# Minibinder swaps against a CBS domain protein

The target is a putative inosine monophosphate dehydrogenase-related protein of the CBS domain family, from Flavobacteriia.

Target sequence: MGIKNFMGKRETAANVPQKFQVKDFMTRKLITFSPDQGITEVMDILLKQRITGGPVVDANNQLVGIISDTDLMHVIGESRYHNMPVGNRLVSDYMSLQPATIDEEADIFDAAARFLKTGHRRFPVTSEGKLIGQISRMDVIIAATKLKGDQWR

Starting binder: FDRRRDRRSRDERYRRRLRQLRERLRRRAQEGYKRFQQFMKKLRSGSNSEDRELYREFIELAIQFLLELQQADDELDAADGDGRRRFW

The two are predicted to dock like this:
């Protein structure tokens, strides 16, 4: 039984799935935060880097949360409304726990399905709980387009 | 009279329409996601060659839906005047 792969040529099915894993298309250079980091520093980083949030990792590079501009807007509201100083506020106080992730060995097409189901823009990519990268909706679109183009030549 | 009020009402309706469009695209994509998962089960179980053609068609559909979701999100970000790249 011959299964034509996405390349549409002499390749076997075993070659195609391993070639198109999330780790082959993910971004490895990340801006990360720590649970004991101050919220003021995080706000400055988000503004300077023009990003809306990022992953939170512990000292062992284990992914423990996600912090976002939405979380930080809550802090700003609390500070002004309750006259509370922001200097004691830590990432761990406001981060989202149990972030949705994708495993590094995941198939790029499983990632596509995940993006369709959730509507998320990005997922942290992990290996045994450690953060190794991130994959965006756009990364998957590009990867899938390359697969389609190679098959249709 | 209320030209400013009319413009704010139109802006609010425009933003609401964009959010509704995004929600409809996600719902439609979720229906395609169910078919995609069923096809992936067949492919991993060693189904016949007709499943490869159906798999290809679903990948093209996934690309289309992901692009439409991305464009809708970009339009909403631009309408909010933020311009910042969303991370999550």
């Amino acid at each position: 039984m011959g299964i034509k792969n996405f390349m549409g040529k002499r390749e076997t099915a075993a070659n195609v799935p391993q070639k198109f894993q999330v780790k082959d298309f993910m971004t490895r250079k990340l801006i990360t935060f720590s649970p004991d980091q101050g919220i003021t520093e995080v706000m400055d980083i988000l503004l300077k880097q023009r990003i809306t949030g990022g992953p939170v990792v512990d000292a062992n590079n284990q992914l423990v949360g996600i912090i976002s501009d939405t979380d930080l807007m809550h802090v700003i509201g609390e500070s002004r409304y309750h006259n509370m100083p922001v200097g004691n506020r830590l990432v761990s106080d406001y981060m989202s726990l149990q972030p949705a992730t994708i495993d590094e060995e995941a198939d790029i097409f499983d990632a596509a399905a995940r993006f369709l189901k959730t509507g998320h823009r990005r997922f942290p990519v992990t290996s045994e709980g450690k953060l190794i990268g991130q994959i965006s909706r756009m990364d998957v679109i590009i990867a899938a387009t390359k697969l389609k183009g190679d098959q249709w030549r | 009279f209320d030209r400013r009020r009319d413009r704010r009402s139109r802006d609010e309706r425009y933003r609401r329409r964009l959010r509704q469009l995004r929600e409809r695209l996600r719902r439609r994509a979720q229906e395609g996601y169910k078919r995609f998962q069923q096809f992936m089960k067949k492919l991993r179980s060693g189904s016949n060659s007709e499943d490869r053609e159906l798999y290809r068609e679903f990948i093209e559909l996934a690309i289309q839906f992901l692009l439409e979701l991305q464009q809708a999100d970009d339009e909403l970000d631009a309408a909010d005047g933020d311009g910042r790249r969303r991370f999550w």

Nothing here is measured: all structures and changes in binding are computed predictions.

## Trial 1: R26N and Y33V

In the binder's first helix, Arg26 grazes target Gly119, while Tyr33 rests against target Ala113, Leu116 and Lys117. With both swaps in place, predicted binding falls far below that of the starting design, which remains the running best. The variant cannot be placed reliably. Valine is probably too short to cover the tyrosine's patch, though either swap could be responsible.

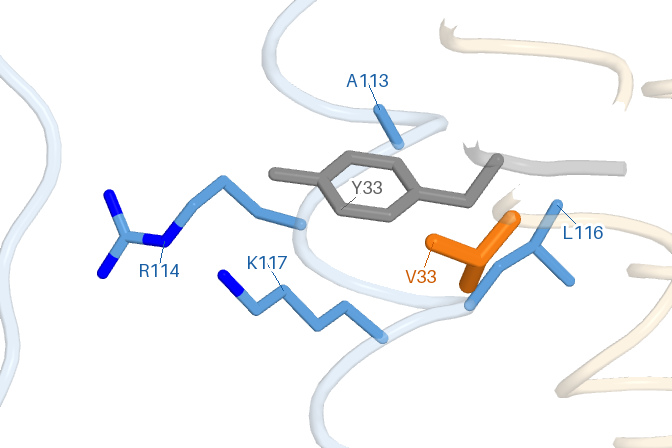
Y33V near target Ala113, Leu116 and Lys117, with the old side chain gray, the new one orange and target residues blue. Each close-up shows one of several predicted models, with close polar atoms joined by dashes; the discussion ignores those that don't recur across predictions.

## Trial 2: Y55R and R84G

Binder Tyr55, in the second helix, lies against target Phe6 and Phe109. Arg84, in the binder's tail loop, touches target Arg50 and Thr52, hydrogen-bonds to the Ile51 backbone and forms a salt bridge with Asp69. The pair is predicted to bind worse than the running best. No dependable pose emerges, perhaps because a charge now faces aromatic rings, or because glycine loosens the tail.

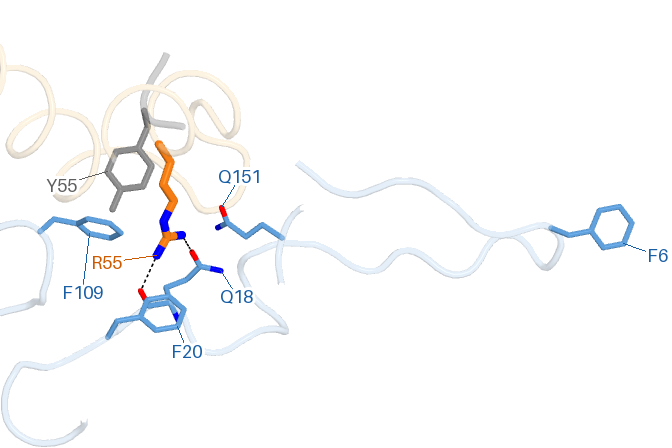
Y55R with target Phe6, Phe20 and Phe109.

## Trial 3: F87L

Phe87, in the binder's tail, packs against target Gly53, Gly54, Arg122 and Gln134, and its backbone hydrogen-bonds to Thr52 and Arg122. Grafting F87L onto the running best leaves its predicted grip about the same, and the swap is not kept. Leucine lies against target Ile51 and Arg122 and retains the Thr52 bond, while binder Trp88 takes over the Gln134 contact. A ring seems optional here.

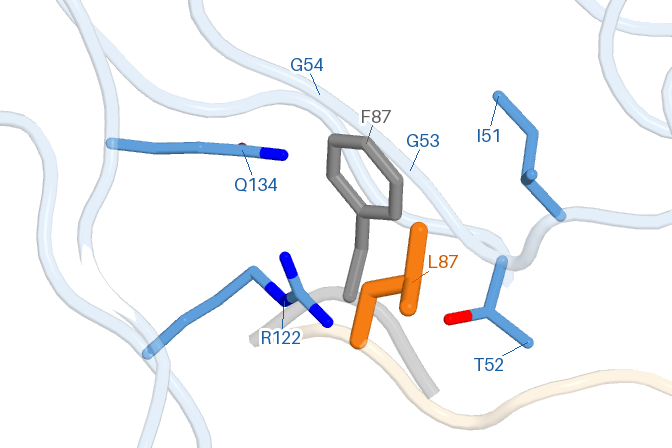
F87L among target Ile51, Thr52, Arg122 and Gln134.

## Trial 4: E60R and L66W

In the binder's second helix, Glu60 lies against target Lys148, and Leu66 nestles among target Phe115, Leu116, Arg137, Val140 and Ile141. These swaps make the modelled binder far less sticky. Its position on the target becomes uncertain. Tryptophan may overfill the pocket and arginine may repel Lys148, but the trial cannot separate these effects.

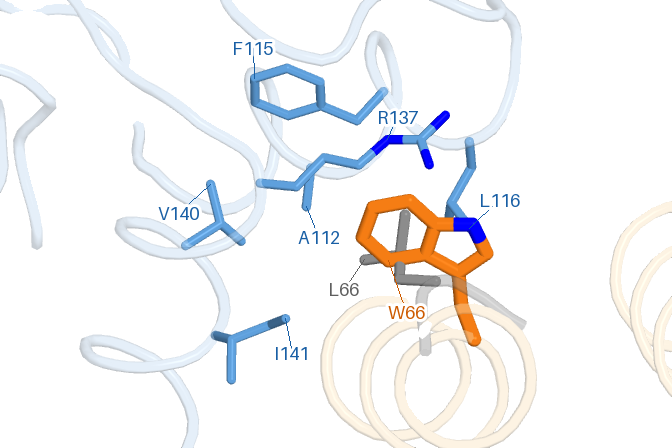
L66W among target Phe115, Leu116, Arg137, Val140 and Ile141.

## Trial 5: Y33R

This swap alone replaces the binder tyrosine that covers target Ala113, Leu116 and Lys117. With Y33R in place, predicted binding drops steeply, and no reliable pose is found. Arginine has length but lacks the tyrosine's ring, and its charge probably sits poorly beside Lys117.

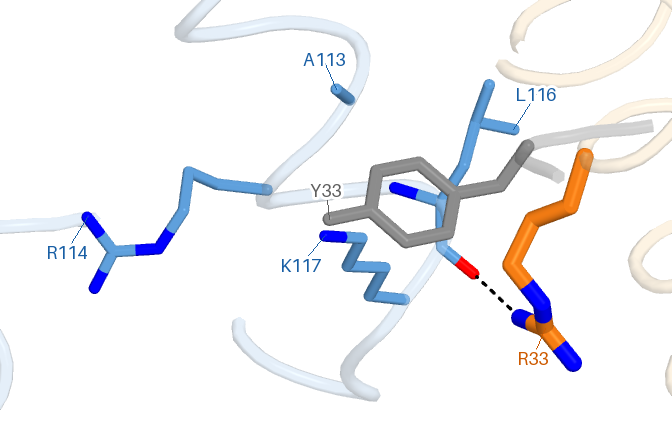
Y33R beside target Ala113, Arg114, Leu116 and Lys117.

## Trial 6: F36Q and D77E

Binder Phe36, a turn along from Tyr33, contacts target Phe109 and Ala113. Asp77, in the second helix, forms a salt bridge with target Arg121. Against the running best, the prediction comes out worse. The model cannot settle on a placement. Glutamate preserves the charge, so a polar glutamine on a nonpolar patch is the likelier cause, though neither swap is tested alone.

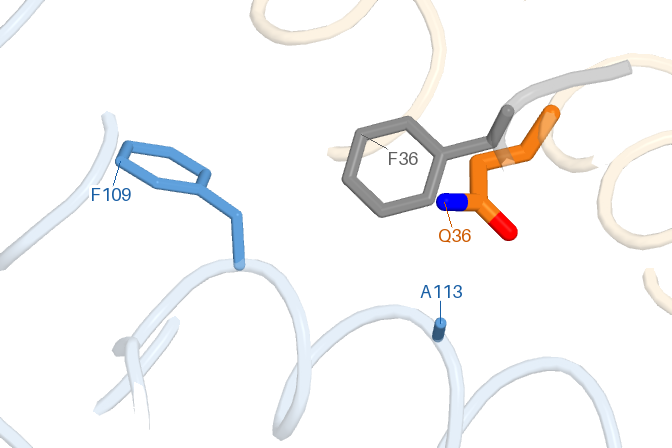
F36Q facing target Phe109 and Ala113.

## Trial 7: R85H and F87Y

In the binder's tail, Arg85 only brushes target Thr52 and Arg122, while Phe87 lies over target Gly53, Gly54, Arg122 and Gln134. Adding both swaps leaves the expected grip essentially unchanged, and neither is kept. The backbones of both new residues hydrogen-bond to target Thr52. Tyr87 also retains the backbone bond to Arg122 and packs against Ile51 and Arg122. Reliance on backbone bonds may explain the tail's tolerance.

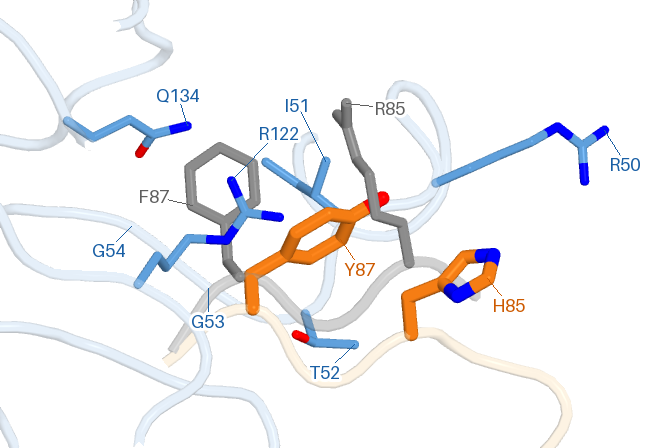
R85H and F87Y near target Ile51, Thr52 and Arg122.

## Trial 8: R52V and F87Y

Binder Arg52, in the second helix, has no lasting target contact. Its swap accompanies another replacement of Phe87, the ring over target Gly53 and Gly54. The modelled binder is about as sticky as before, so the running best stands. Val52 also stays clear of the target. Tyr87 packs against target Gly53, Gly54, Ile66 and Arg122 and hydrogen-bonds to Gln134, while binder Arg86 stops packing against target Arg121. The gains and losses may cancel.

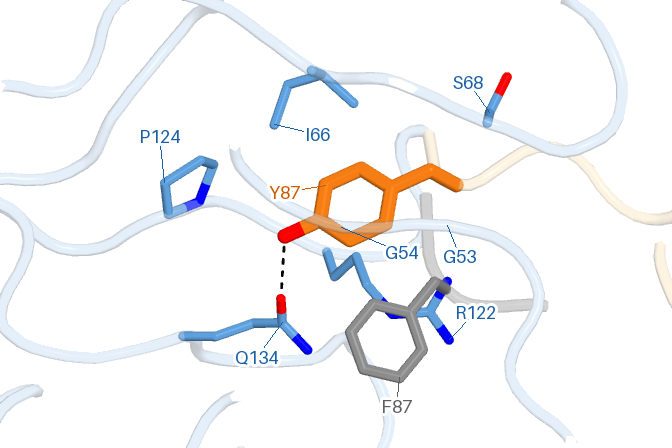
F87Y with target Gly53, Gly54, Ile66, Arg122 and Gln134.

## Trial 9: R35I and I59L

Binder Arg35, in the first helix, makes no consistent target contact, whereas Ile59, in the second, meets target Phe109 and Ala144. With both swaps in place, predicted binding rises, and this becomes the running best.

Ile35 stays off the interface. Leu59 retains its partners and also reaches target Leu147 and Lys148. Binder Ile63 gains target Thr145 and Lys148, and binder Arg44 pairs with target Asp107, although binder Arg84 loses its hold on target Ile51, Thr52 and Asp69. Leucine's shape may seat the helix better, but R35I could contribute indirectly.

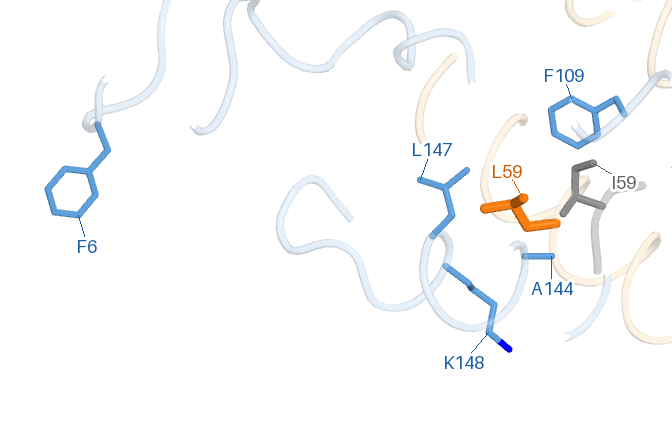
I59L near target Phe109, Ala144, Leu147 and Lys148.

## Trial 10: G32F

Gly32, in the binder's first helix, scarcely reaches target Leu116. The variant is predicted to bind far better than the running best and replaces it.

Phe32 packs against Leu116 and the pose shifts. Binder Ile63 gains target Val140 and Ile141, while binder Phe36 leaves target Ala112 and binder Tyr55 leaves target Pro17 and Leu147. The ring probably fills a gap over a nonpolar surface, and replacing glycine may also steady the helix.

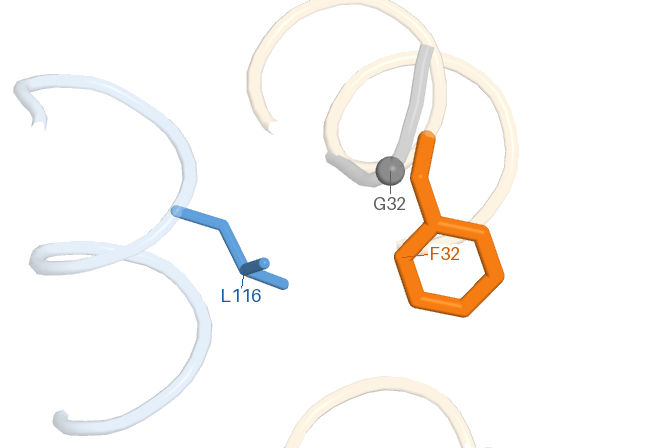
G32F beside target Leu116.

## Trial 11: Q70N

Gln70, in the binder's second helix, hydrogen-bonds to target Arg137 and lies against Met138. Introducing Q70N loosens the predicted grip. Asparagine keeps the hydrogen bond but loses Met138, suggesting that length matters. Binder Leu66 also loses target Ala112, and the tail gives up some contact with target Arg121 and Arg122.

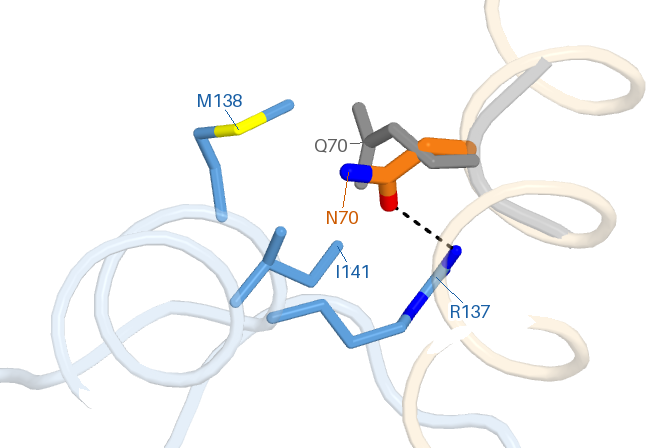
Q70N with target Arg137, Met138 and Ile141.

## Trial 12: L66I and R86I

Binder Leu66 now sits among target Ala112, Phe115, Leu116, Arg137 and Ile141. In the tail, Arg86 touches target Thr52 and Arg121, close to the latter's like charge, and its backbone hydrogen-bonds to Arg122. The swaps make the modelled binder stickier, and both join the running best.

The pose shifts, with Ile66 keeping the same partners. Ile86 packs against target Ile51 and forms backbone hydrogen bonds with Arg50 and Thr52. Binder Leu59 gains target Ile108 and binder Ala62 gains target Leu116, while binder Gln70 loses its hydrogen bond to target Arg137. Relief of charge repulsion is a plausible reason, though neither swap can be credited alone.

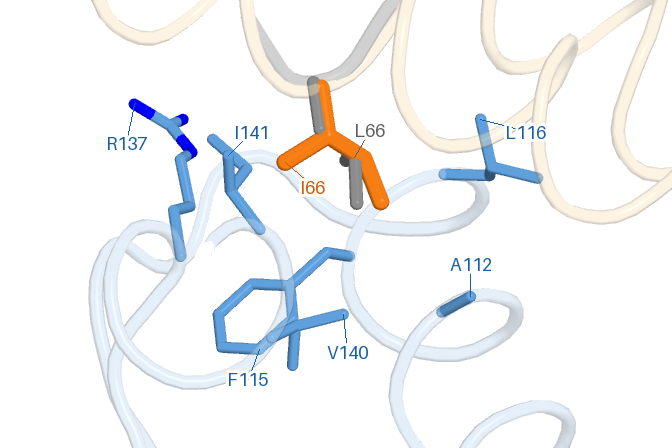
L66I among target Ala112, Phe115, Leu116, Arg137 and Ile141.

## Trial 13: Q70D

Binder Gln70 now rests against target Arg137 and Met138. With Q70D in place, predicted binding falls sharply. Aspartate forms a salt bridge with Arg137, and binder Asp74 gains one with target Arg121. However, the Met138 contact disappears, as do those of binder Glu60 with target Lys148 and binder Ile86 with target Ile51. Like asparagine, aspartate seems too short, and the cost of shielding its charge from water may add to the loss.

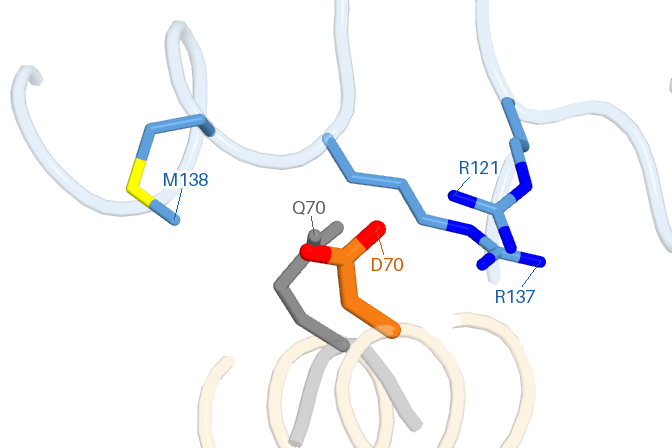
Q70D near target Arg121, Arg137 and Met138.

## Trial 14: D73Y and I86Y

Binder Asp73, in the second helix, forms salt bridges with target Arg121 and Arg137, while binder Ile86 holds the tail against target Arg50, Ile51 and Thr52. The prediction is far worse than for the running best. No trustworthy pose results. Losing the acid between the arginines is a likely cause, though a ring at position 86 could also crowd the tail.

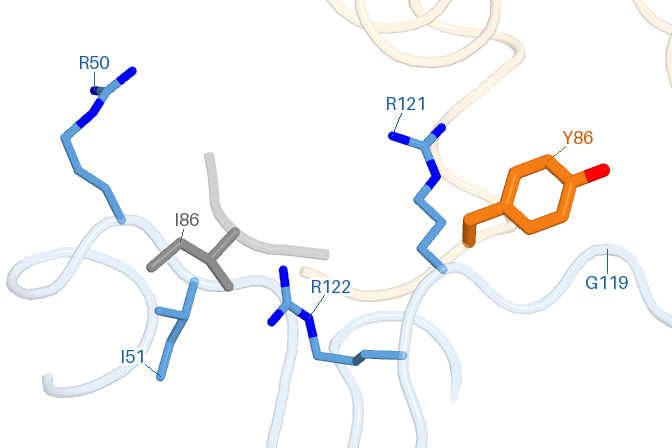
I86Y near target Arg50, Ile51, Arg121 and Arg122, with the variant laid onto the earlier design's pose.

## Trial 15: F65W and R84M

Binder Phe65, in the second helix, contacts target Leu116, and binder Arg84 by now only skims target Arg50. Grafting these swaps onto the running best greatly weakens its predicted grip. Trp65 still meets Leu116, and Met84 hardly reaches target Asp69. The pose moves, separating binder Ala62 from target Leu116 and binder Gln70 from target Met138. The larger ring may displace the helix, but its effect is not isolated.

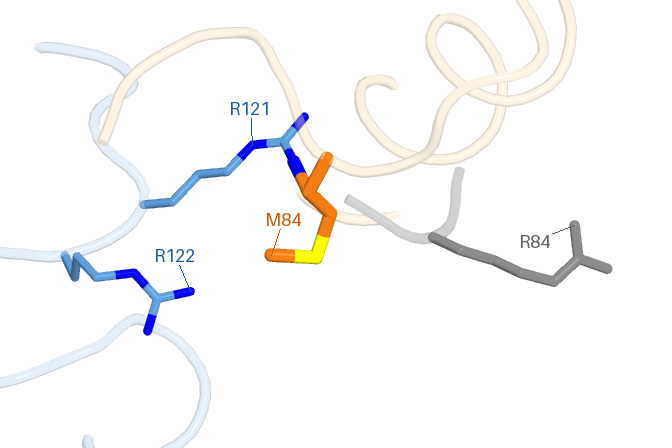
R84M with target Arg121 and Arg122, showing the old binder laid onto the new pose.

## Trial 16: L69M

Leu69, in the binder's second helix, makes only glancing contact with target Phe115 and Arg137. L69M leaves the modelled binder about equally sticky and is not kept. Methionine just brushes Arg137, and binder Arg52 gains a hydrogen bond to the backbone of target Arg153. Position 69 appears peripheral in this pose.

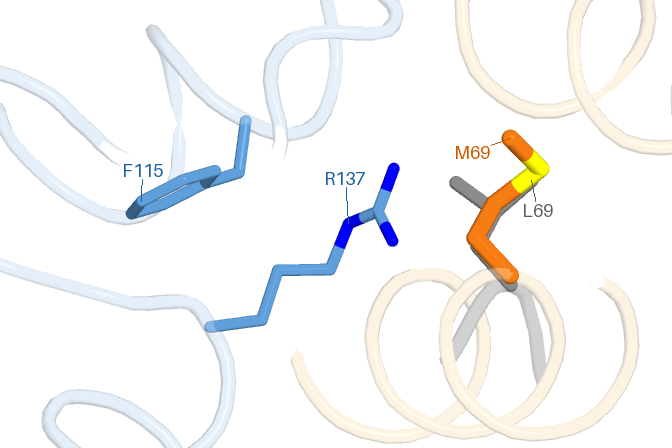
L69M beside target Phe115 and Arg137.

## Trial 17: Y33F and L69M

Binder Tyr33 still covers target Ala113, Leu116 and Lys117, and binder Leu69 grazes target Phe115 and Arg137. With both swaps in place, predicted binding falls a long way. Phe33 keeps Ala113 and Leu116 but loses Lys117, Met69 remains marginal, and binder Gln70 loses target Met138. Since L69M alone changes little, Y33F is the probable cause. The hydroxyl seems to matter, although the modelled contacts do not fully explain so large a drop.

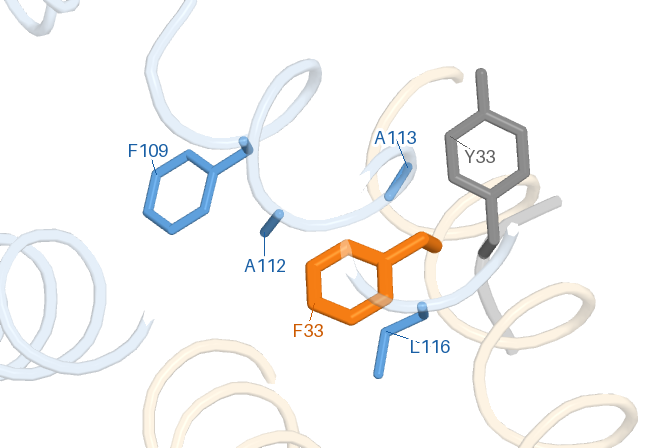
Y33F near target Phe109, Ala113 and Leu116, with the old binder laid onto the new pose.

## The overall best design

The best design comes from trial 12 and carries G32F, R35I, I59L, L66I and R86I. It has a well-defined modelled interface and is predicted to bind far better than the start.

Final binder: FDRRRDRRSRDERYRRRLRQLRERLRRRAQEFYKIFQQFMKKLRSGSNSEDRELYREFLELAIQFILELQQADDELDAADGDGRRIFW

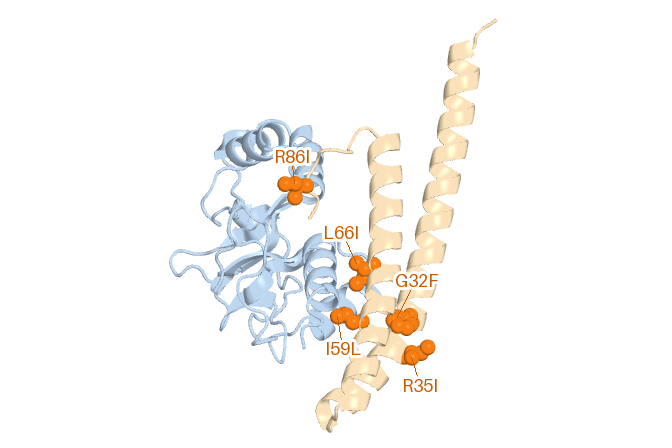
The whole final complex, with the target pale blue, the binder pale orange and side chains that differ from the start as orange spheres.

## What this target wants from a binder

The predictions favor nonpolar cover over the target's helical face, around Phe109, Ala113, Leu116, Ile141 and Ala144. The binder supplies it with phenylalanines at 32, 36 and 65, tyrosines at 33 and 55, and aliphatic side chains at 59, 63 and 66. The clearest evidence supports Phe32 against target Leu116 and tyrosine specifically at 33.

At the polar edges, the predictions favor keeping binder Gln70, long enough to reach target Met138. The best model also pairs binder Asp73 and Asp77 with target Arg121, Asp73 with target Arg137, and binder Arg44 with target Asp107 and Asp110. The tail uses backbone hydrogen bonds around target Thr52, with binder Ile86 against target Ile51 and binder Trp88 over target Gly53 to Pro55. Binder position 87 tolerates leucine or tyrosine, and 69 tolerates methionine.

The predictions argue against arginine or phenylalanine at binder position 33, and against shortening Gln70, even to gain a salt bridge. Less certainly, because these swaps come in pairs, they disfavor valine at 33, polar or charged residues at 36 and 55, tryptophan at 65 or 66, and losing the acid at 73.